# Substitutions in a nanobody directed at bacterial CutA1

The target was a bacterial divalent cation tolerance protein of the CutA1 family: MKTILVYITTSSEKEALHIGRALVSEKLAASVNMIPSIRSLYWWEGEIQDEGEVIILAKTTASLFESLKDRVAAMHSYVCPCVIAIPIEKGHAPFLEWIEAVTQPGNASL

The starting binder was a nanobody (VHH): QVQLVESGGGLVQAGGSLRLSCAASGFTESINWMHWYRQAPGKEREWVAAINLKNGKAHYADSVKGRFTISRDNAKNTVYLQMNSLKPEDTAVYYCNVLDLESEDVDDDYWGQGTQVTVSS

Folding the sequences together gives this model.
């Protein structure tokens, strides 16, 4: 089973925490990390925007990506949120196995 | 003071239908989504569906897609969950929930009291 890192941008730490808690508690991600302060430059409506954002990095499986993406879209304040997957090519095997184990449906493993 | 009141739960035979309501008051413009969750005995709470209160977009958990429909009455702050083709596995207490992203309180989740749905085989 392939593991992935999902990169998500949010408008605030409150939004990031809310989304991150839902993803972990609903077993759509094994864990999340939040980077609380980034500066984002991007084109919007013909102008370059300069906004503060918060990043969520979610560790999960490729098979869960669509469910994770749909869940984030159902909570996110943005109309078109950034939710993108990065394949994990290599990792510490017990850690990758842990990602798979904790994201299994109905699995209450520690 | 956001208040959420669920209603419409009950006992129904498998294959039947129920419509749940979530009546809301005290909403601010910073509440964008209303969610339905459910919790069966001995299980963790499970997300079911959500509707965007501004544009009406709906999202569903895979377990209920095609059977459940979430909708909103724009003239009232009321969200509905139409549940068709009910199965015994749908037996749970159903809760509605919102988050106010503009509130100063980081843990500012609002939950209703829940309404019991029981599907007999």
């Amino acid at each position: 089973m392939k593991t992935i890192l999902v990169y998500i941008t949010t408008s605030s730490e409150k939004e990031a925490l809310h989304i991150g808690r839902a993803l972990v508690s609903e077993k759509l991600a094994a864990s999340v990390n939040m980077i609380p302060s980034i500066r984002s430059l991007y084109w919007w409506e013909g102008e370059i925007q300069d906004e503060g954002e918060v990043i969520i990095l979610a560790k999960t499986t490729a098979s869960l990506f669509e469910s994770l993406k749909d869940r984030v879209a159902a909570m996110h304040s943005y109309v078109c949120p950034c939710v993108i997957a990065i394949p994990i090519e290599k990792g510490h095997a017990p850690f990758l196995e842990w990602i798979e184990a904790v994201t299994q449906p109905g699995n209450a493993s520690l | 003071q956001v208040q959420l009141v669920e209603s419409g739960g009950g006992l129904v035979q498998a294959g039947g239908s129920l419509r749940l309501s979530c009546a809301a008051s005290g909403f601010t413009e910073s509440i964008n989504w209303m969610h339905w969750y459910r919790q069966a005995p001995g299980k963790e709470r499970e997300w079911v569906a959500a509707i965007n209160l501004k544009n009406g977009k709906a999202h569903y958990a895979d377990s209920v897609k095609g059977r459940f429909t979430i909708s909103r009455d724009n003239a009232k702050n009321t969200v509905y969950l139409q549940m068709n083709s009910l199965k015994p596995e749908d037996t749970a207490v159903y809760y509605c929930n919102v988050l106010d992203l503009e509130s100063e309180d980081v843990d500012d989740d609002y939950w209703g009291q829940g309404t019991q749905v029981t599907v007999s085989s």

Numbering is sequential along each chain and follows no antibody scheme. The site had two parts. One target helix presented Lys14, Glu15 and His18 to the binder's third complementarity-determining region (CDR3). Another, carrying target Ser67 through Met75 and leading into a loop at His76 and Ser77, faced CDR1, CDR2 and the framework.

All structures were computed, and every effect on binding was judged from a prediction model's rating of the interface, without any measurement. At each step, a script made substitutions in the best design so far, called the parent.

## Step 1: p.Leu101His/p.Val106Ile

The CDR3 pair p.Leu101His/p.Val106Ile scored below the parent. Binder Leu101 had rested against target Glu15, whereas binder Val106 had no consistent partner on the target. The variant could not be placed reliably, so its contacts were unknown. Losing the leucine was a plausible cause, but the two effects could not be separated.

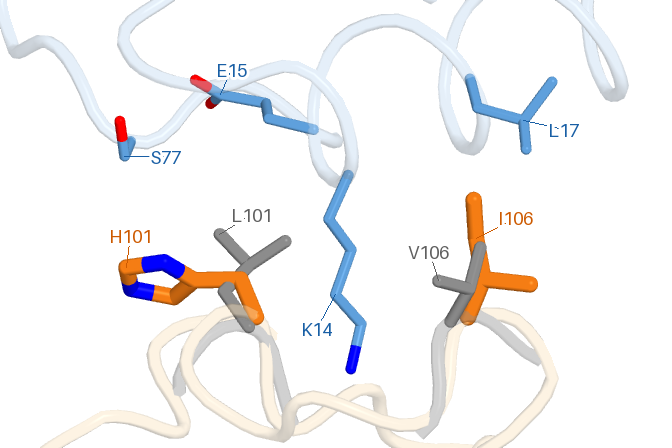
The p.Leu101His/p.Val106Ile substitutions are shown with old side chains in gray, new ones in orange, and target Lys14, Glu15, Leu17 and Ser77 in blue. Here and below, any dashes link polar atoms that lie close in one sampled model; the text counts only contacts that most of the models share.

## Step 2: p.Trp33Val/p.Val106Tyr

With p.Trp33Val/p.Val106Tyr, predicted binding was weaker. In CDR1, Trp33 had covered target Ala73, Ala74 and Met75 and hydrogen-bonded to the backbone of target His76. Valine's side chain is much smaller and has no hydrogen-bond donor. However, no dependable model of the complex emerged, and the new CDR3 tyrosine may also have contributed.

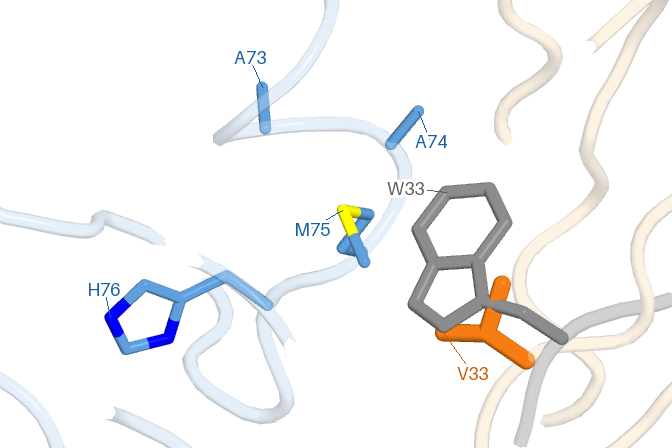
The p.Trp33Val substitution is shown beside target Ala73, Ala74, Met75 and His76.

## Step 3: p.Leu101Pro

The single substitution p.Leu101Pro was expected to hurt. It removed the CDR3 leucine that lay against target Glu15 and left the binder's placement uncertain. Proline restricts the backbone and lacks an amide hydrogen, so it may have altered the loop's shape as well.

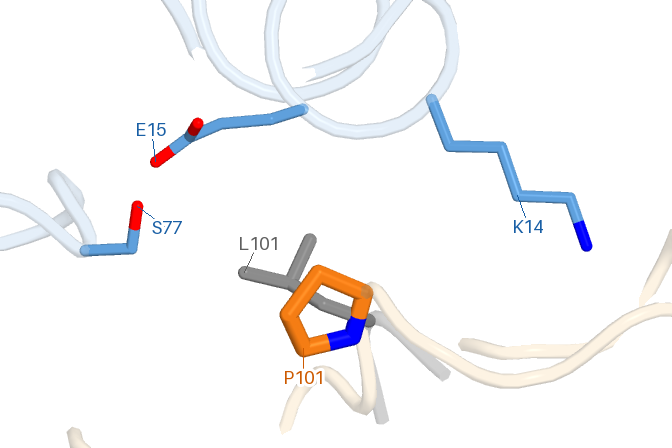
Target Lys14, Glu15 and Ser77 are drawn around p.Leu101Pro.

## Step 4: p.Trp33His

The p.Trp33His variant was superior by the score and became the parent. Binder His33 kept the tryptophan's contacts with target Ala74 and Met75, but its hydrogen bond went to the backbone of target Ala74 instead of His76. A compact polar ring may suit this helix end, where backbone carbonyls tend to be available.

CDR3 contacts shifted too. Binder Leu101 gained contact with target Lys14, and binder Asp108 met and hydrogen-bonded to target His18, while binder Asp100 lost its backbone hydrogen bond to target Lys14. Part of the predicted gain may therefore have been indirect.

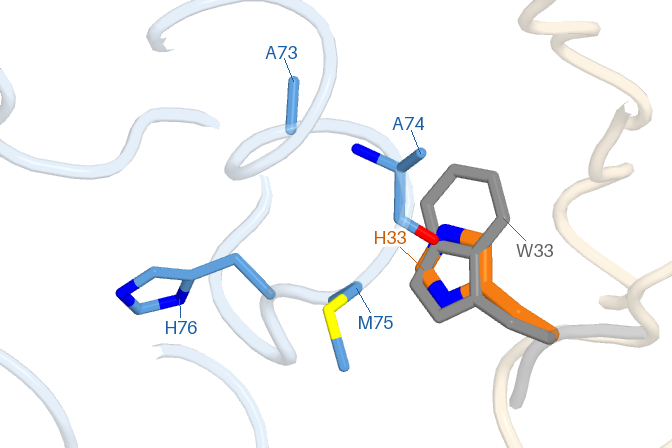
The p.Trp33His substitution appears with target Ala73, Ala74, Met75 and His76.

## Step 5: p.Leu99Glu

Introducing p.Leu99Glu into CDR3 brought a predicted loss. The leucine had leaned on target His18, and glutamate preserved that contact while adding a hydrogen bond to it. The new bond may not have repaid the cost of partly withdrawing a carboxylate from water.

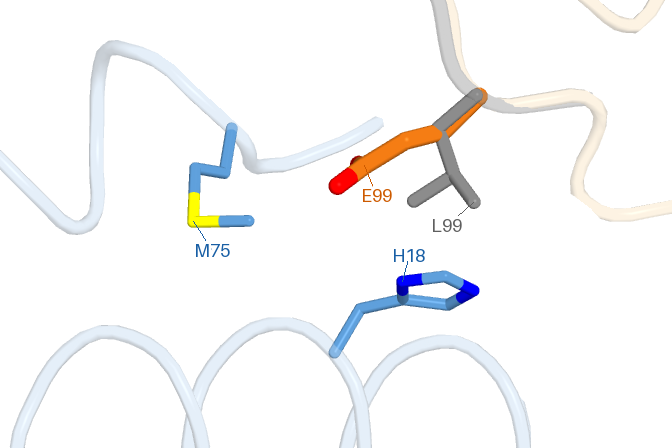
Target His18 and Met75 are shown with p.Leu99Glu.

## Step 6: p.Asp108Leu

By the score, p.Asp108Leu was inferior to the parent. In CDR3, Asp108 had lain against target Lys14 and His18, forming a salt bridge with the first and a hydrogen bond with the second. Leucine, being nonpolar, retained only the packing against the lysine. The backbone hydrogen bond between binder Ser103 and target Lys14 also disappeared, suggesting a wider disturbance of the loop.

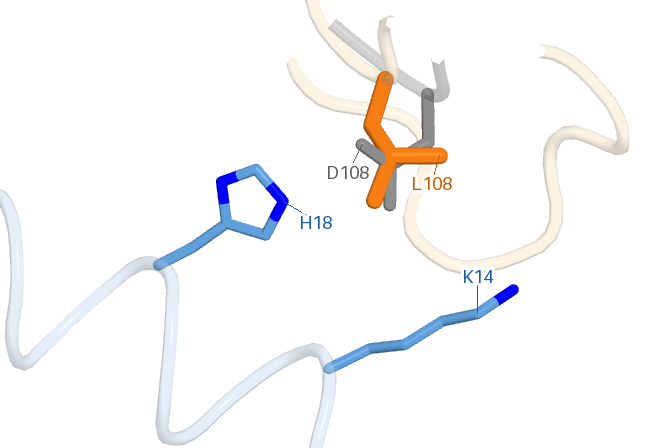
The p.Asp108Leu substitution is drawn beside target Lys14 and His18.

## Step 7: p.Leu99Ser

Predicted binding was weaker after p.Leu99Ser. The short serine only grazed target His18, against which the leucine had packed. Binder Leu101 exchanged its contact with target Lys14 for one with His18, and binder Asp108 lost its hold on that histidine. Together with step 5, this suggested that binder position 99 needed nonpolar bulk.

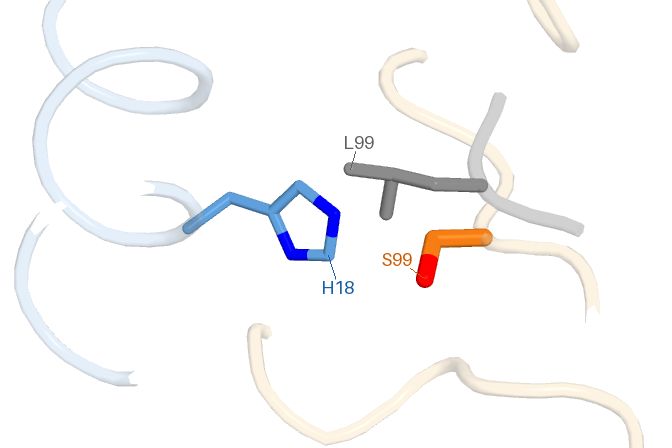
Target His18 is shown next to p.Leu99Ser.

## Step 8: p.Leu101Ala/p.Asp108Gly

The combination p.Leu101Ala/p.Asp108Gly scored far below the parent. It cut back two CDR3 residues at once: Leu101, which had contacted target Lys14 and Glu15, and Asp108, which had engaged target Lys14 and His18. No trustworthy binding arrangement was found, and this step alone could not apportion the loss.

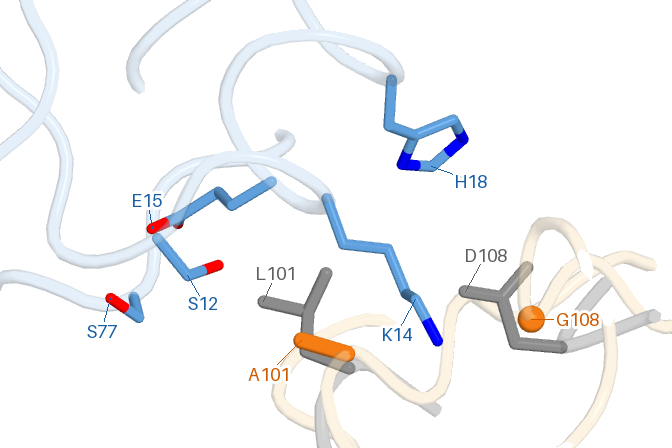
The p.Leu101Ala/p.Asp108Gly pair appears with target Ser12, Lys14, Glu15, His18 and Ser77.

## Step 9: p.Asp108Gly

On its own, p.Asp108Gly scored about level with the parent, which was retained. Glycine gave up the salt bridge to target Lys14 and the hydrogen bond to target His18, scarcely reaching the lysine. Binder Asp105 gained a backbone hydrogen bond to that lysine, perhaps compensating as the loop became more flexible. The large loss in step 8 thus pointed to p.Leu101Ala, either alone or in combination with the glycine.

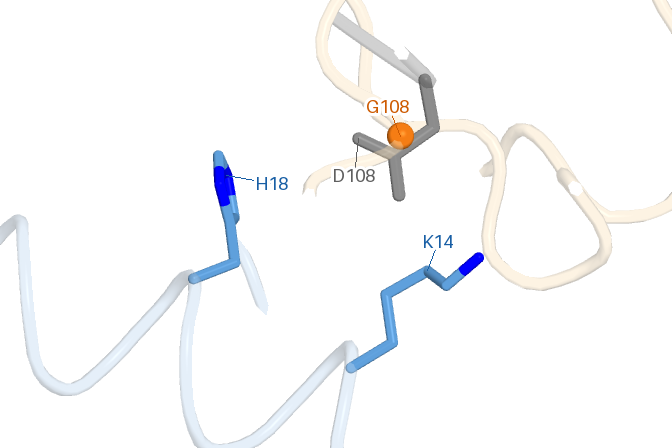
Target Lys14 and His18 are drawn with p.Asp108Gly.

## Step 10: p.Asp108Asn

The p.Asp108Asn substitution was expected to hurt. Asparagine resembles aspartate in shape but lacks its charge, and the interactions with target Lys14 and His18 dwindled to a marginal contact with the lysine. Charge alone could not explain the result, since glycine had been tolerated. One possible difference was that no replacement hydrogen bond appeared here.

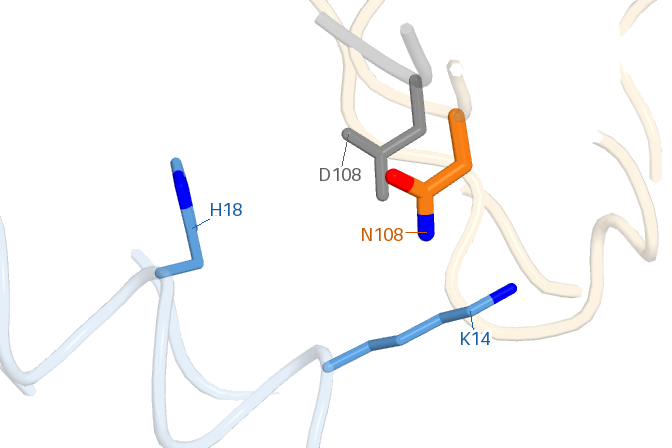
The p.Asp108Asn substitution is shown near target Lys14 and His18.

## Step 11: p.His35Tyr/p.Asp100Tyr

A large predicted loss followed p.His35Tyr/p.Asp100Tyr. In CDR1, His35 had brushed target Arg71, Ala74 and Met75, while Asp100 in CDR3 had lightly touched target Lys14. With both tyrosines present, the complex could not be modelled confidently. Crowding by the larger rings was possible, but neither substitution was tested alone.

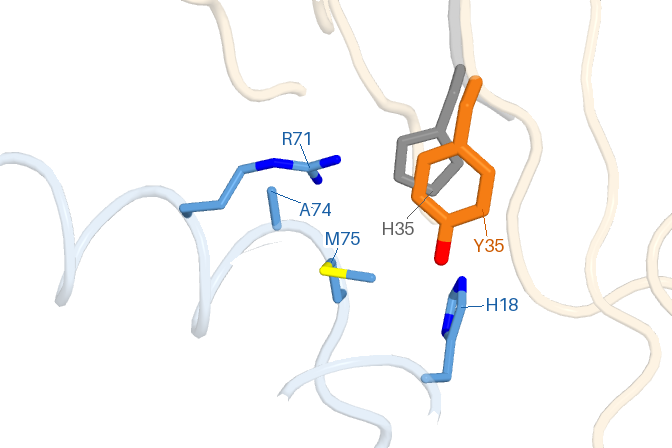
Target His18, Arg71, Ala74 and Met75 are drawn around p.His35Tyr.

## Step 12: p.Ala50Ile

With p.Ala50Ile, predicted binding was much weaker. In CDR2, Ala50 had made only glancing contact with target Ala74, and the variant had no reliable position on the target. A light contact need not mean spare room: the surfaces may already have been too close to admit a branched side chain.

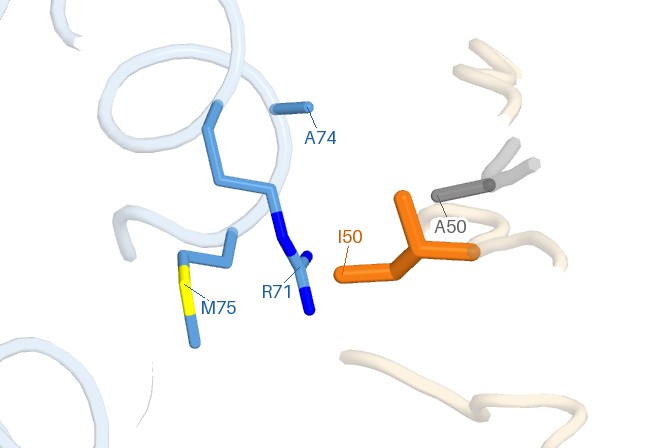
The p.Ala50Ile substitution appears with target Arg71, Ala74 and Met75.

## Step 13: p.Ala50Val

The p.Ala50Val variant was far inferior by the score. Valine is one carbon smaller than isoleucine, yet putting it opposite target Ala74 also left the binding geometry unresolved. This supported the inference of a tight size limit at binder position 50.

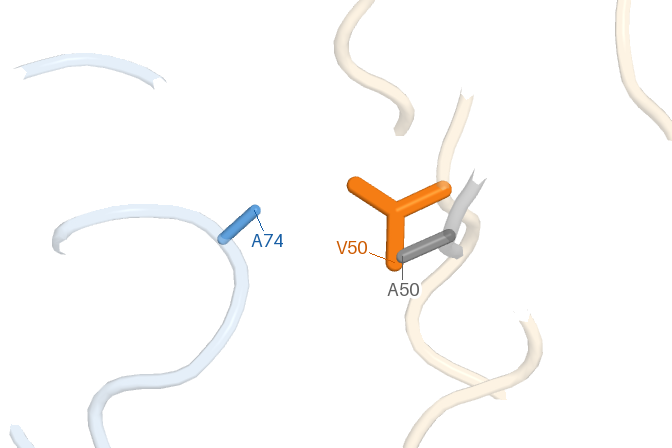
Target Ala74 is shown beside p.Ala50Val.

## Step 14: p.Leu99Trp

The p.Leu99Trp substitution was expected to help and was carried forward alongside binder His33. Where leucine had packed against target His18 alone, tryptophan spread across target Lys14, Glu15 and His18. Binder Asp100 regained its backbone hydrogen bond to target Lys14, although binder Leu101 stopped packing against that lysine and binder Asp108 let go of target His18. The broad, largely nonpolar indole probably covered this helix face more fully than leucine, glutamate or serine could.

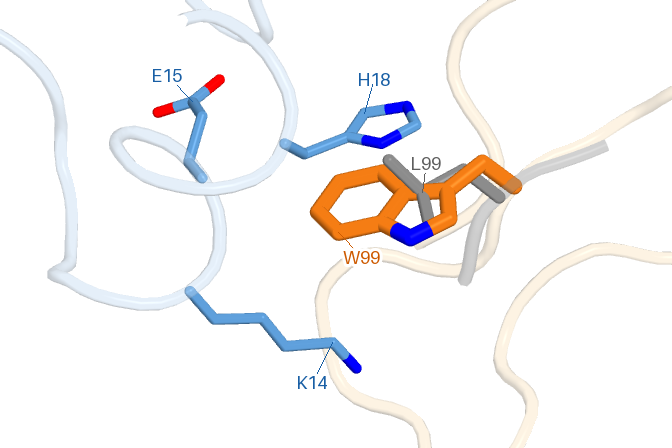
The p.Leu99Trp substitution is drawn with target Lys14, Glu15 and His18.

## Step 15: p.His33Tyr/p.His35Leu

The CDR1 pair p.His33Tyr/p.His35Leu scored far below the new parent. Binder His33 had hydrogen-bonded to the target backbone at Ala73 and Ala74 and rested on target Ala74 and Met75. Binder His35 had skimmed target Arg71, Ala74 and Met75. The longer tyrosine might not have reproduced those hydrogen bonds, but with two substitutions and no credible complex, the cause remained open.

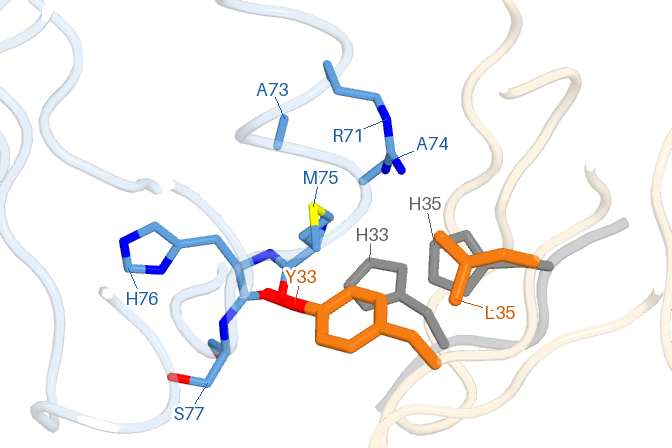
The p.His33Tyr/p.His35Leu pair is shown with target Arg71 and Ala73 through Ser77.

## Step 16: p.Leu101Asp

Introducing p.Leu101Asp produced a large predicted loss. Binder Leu101 had lain against target Glu15 and made a backbone hydrogen bond to target Lys14. Aspartate still touched the glutamate, bringing two negative charges together. Binder positions 100 and 101 both lost their backbone hydrogen bonds to the lysine, though binder Asp108 recovered its bond to target His18. Repulsion probably compounded the loss of leucine, whose uncharged replacements had also appeared only in lower-scoring variants.

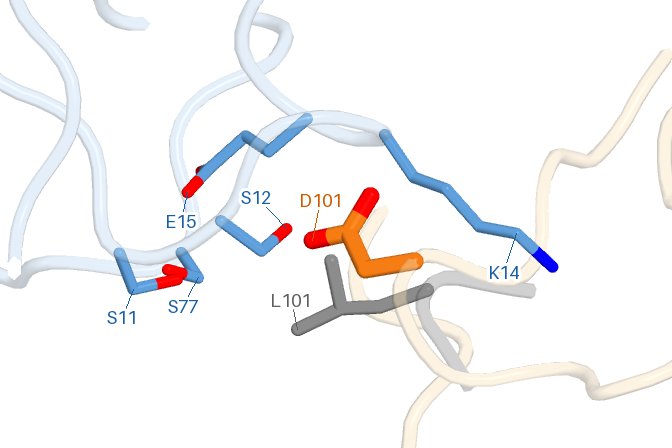
Target Ser11, Ser12, Lys14, Glu15 and Ser77 are drawn around p.Leu101Asp.

## Step 17: p.Ala50Val

Repeated in the parent carrying Trp99, p.Ala50Val made predicted binding much weaker. Once more, replacing the alanine that just reached target Ala74 left no convincing placement for the binder. The change in CDR3 had evidently not relieved the constraint in CDR2.

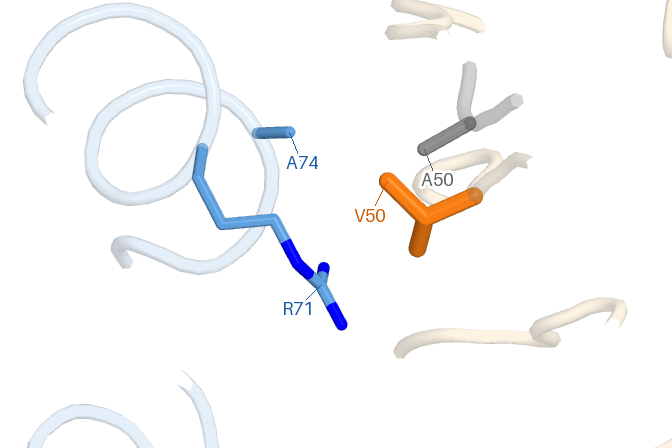
The p.Ala50Val substitution appears beside target Arg71 and Ala74.

## Step 18: p.Asn32Tyr/p.His59Phe

With p.Asn32Tyr/p.His59Phe, predicted binding was stronger, and both substitutions were kept. In CDR1, Tyr32 lay against target Ser77, as the asparagine had. In CDR2, Phe59 covered target Ala73 and Ala74, as the histidine had. A nonpolar ring may better suit two alanine methyl groups, but the unchanged partners did not explain the gain, and neither substitution could be credited separately.

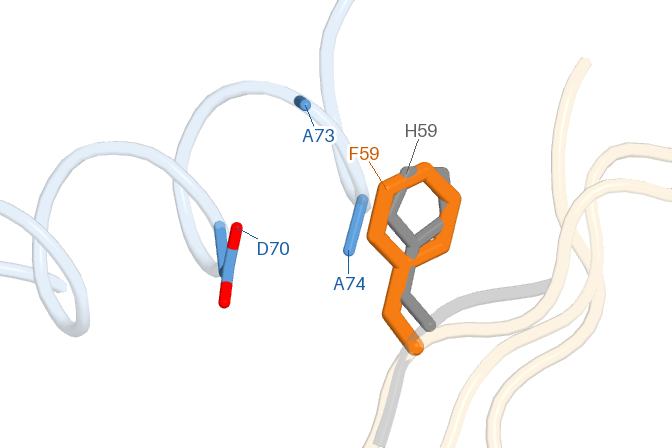
Target Asp70, Ala73 and Ala74 are shown with p.His59Phe.

## The resulting design

The best design carried p.Asn32Tyr/p.Trp33His/p.His59Phe/p.Leu99Trp. It scored far above the starting nanobody, and its interface was predicted with confidence.

Its sequence was: QVQLVESGGGLVQAGGSLRLSCAASGFTESIYHMHWYRQAPGKEREWVAAINLKNGKAFYADSVKGRFTISRDNAKNTVYLQMNSLKPEDTAVYYCNVWDLESEDVDDDYWGQGTQVTVSS

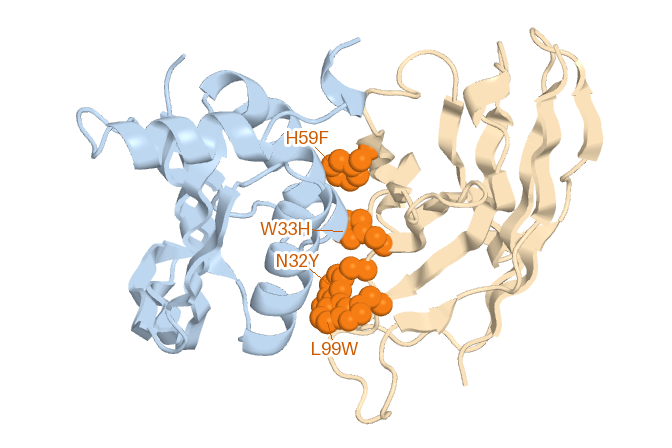
The whole final complex is shown with the target in pale blue, the binder in pale orange, and side chains that differ from the start as orange spheres.

## What the predictions favored

At the target helix bearing Lys14, Glu15 and His18, the predictions favored broad nonpolar cover from CDR3: tryptophan at binder position 99 and leucine at 101. Target Lys14 was also held by backbone hydrogen bonds from binder Asp100, Leu101 and Ser103, and by a salt bridge from binder Asp108. Glycine could stand in for Asp108 in an earlier parent, whereas leucine and asparagine scored lower.

Around target Ala73 through Ser77, they favored histidine at binder position 33, a compact ring able to hydrogen-bond to the target backbone, and a small alanine at 50. The binder aromatics Tyr32 and Phe59 were supported as a pair. The framework supplied further contacts that were never varied: binder Tyr37 and Trp47 met target Arg71, binder Asp62 hydrogen-bonded to target Ser67, and binder Lys65 paired with target Asp70.

The predictions argued against branched side chains at binder position 50, small polar or acidic ones at 99, and replacing Leu101, particularly with a negative charge beside target Glu15. Both variants that replaced binder His35 also fared very poorly, although each carried a second substitution.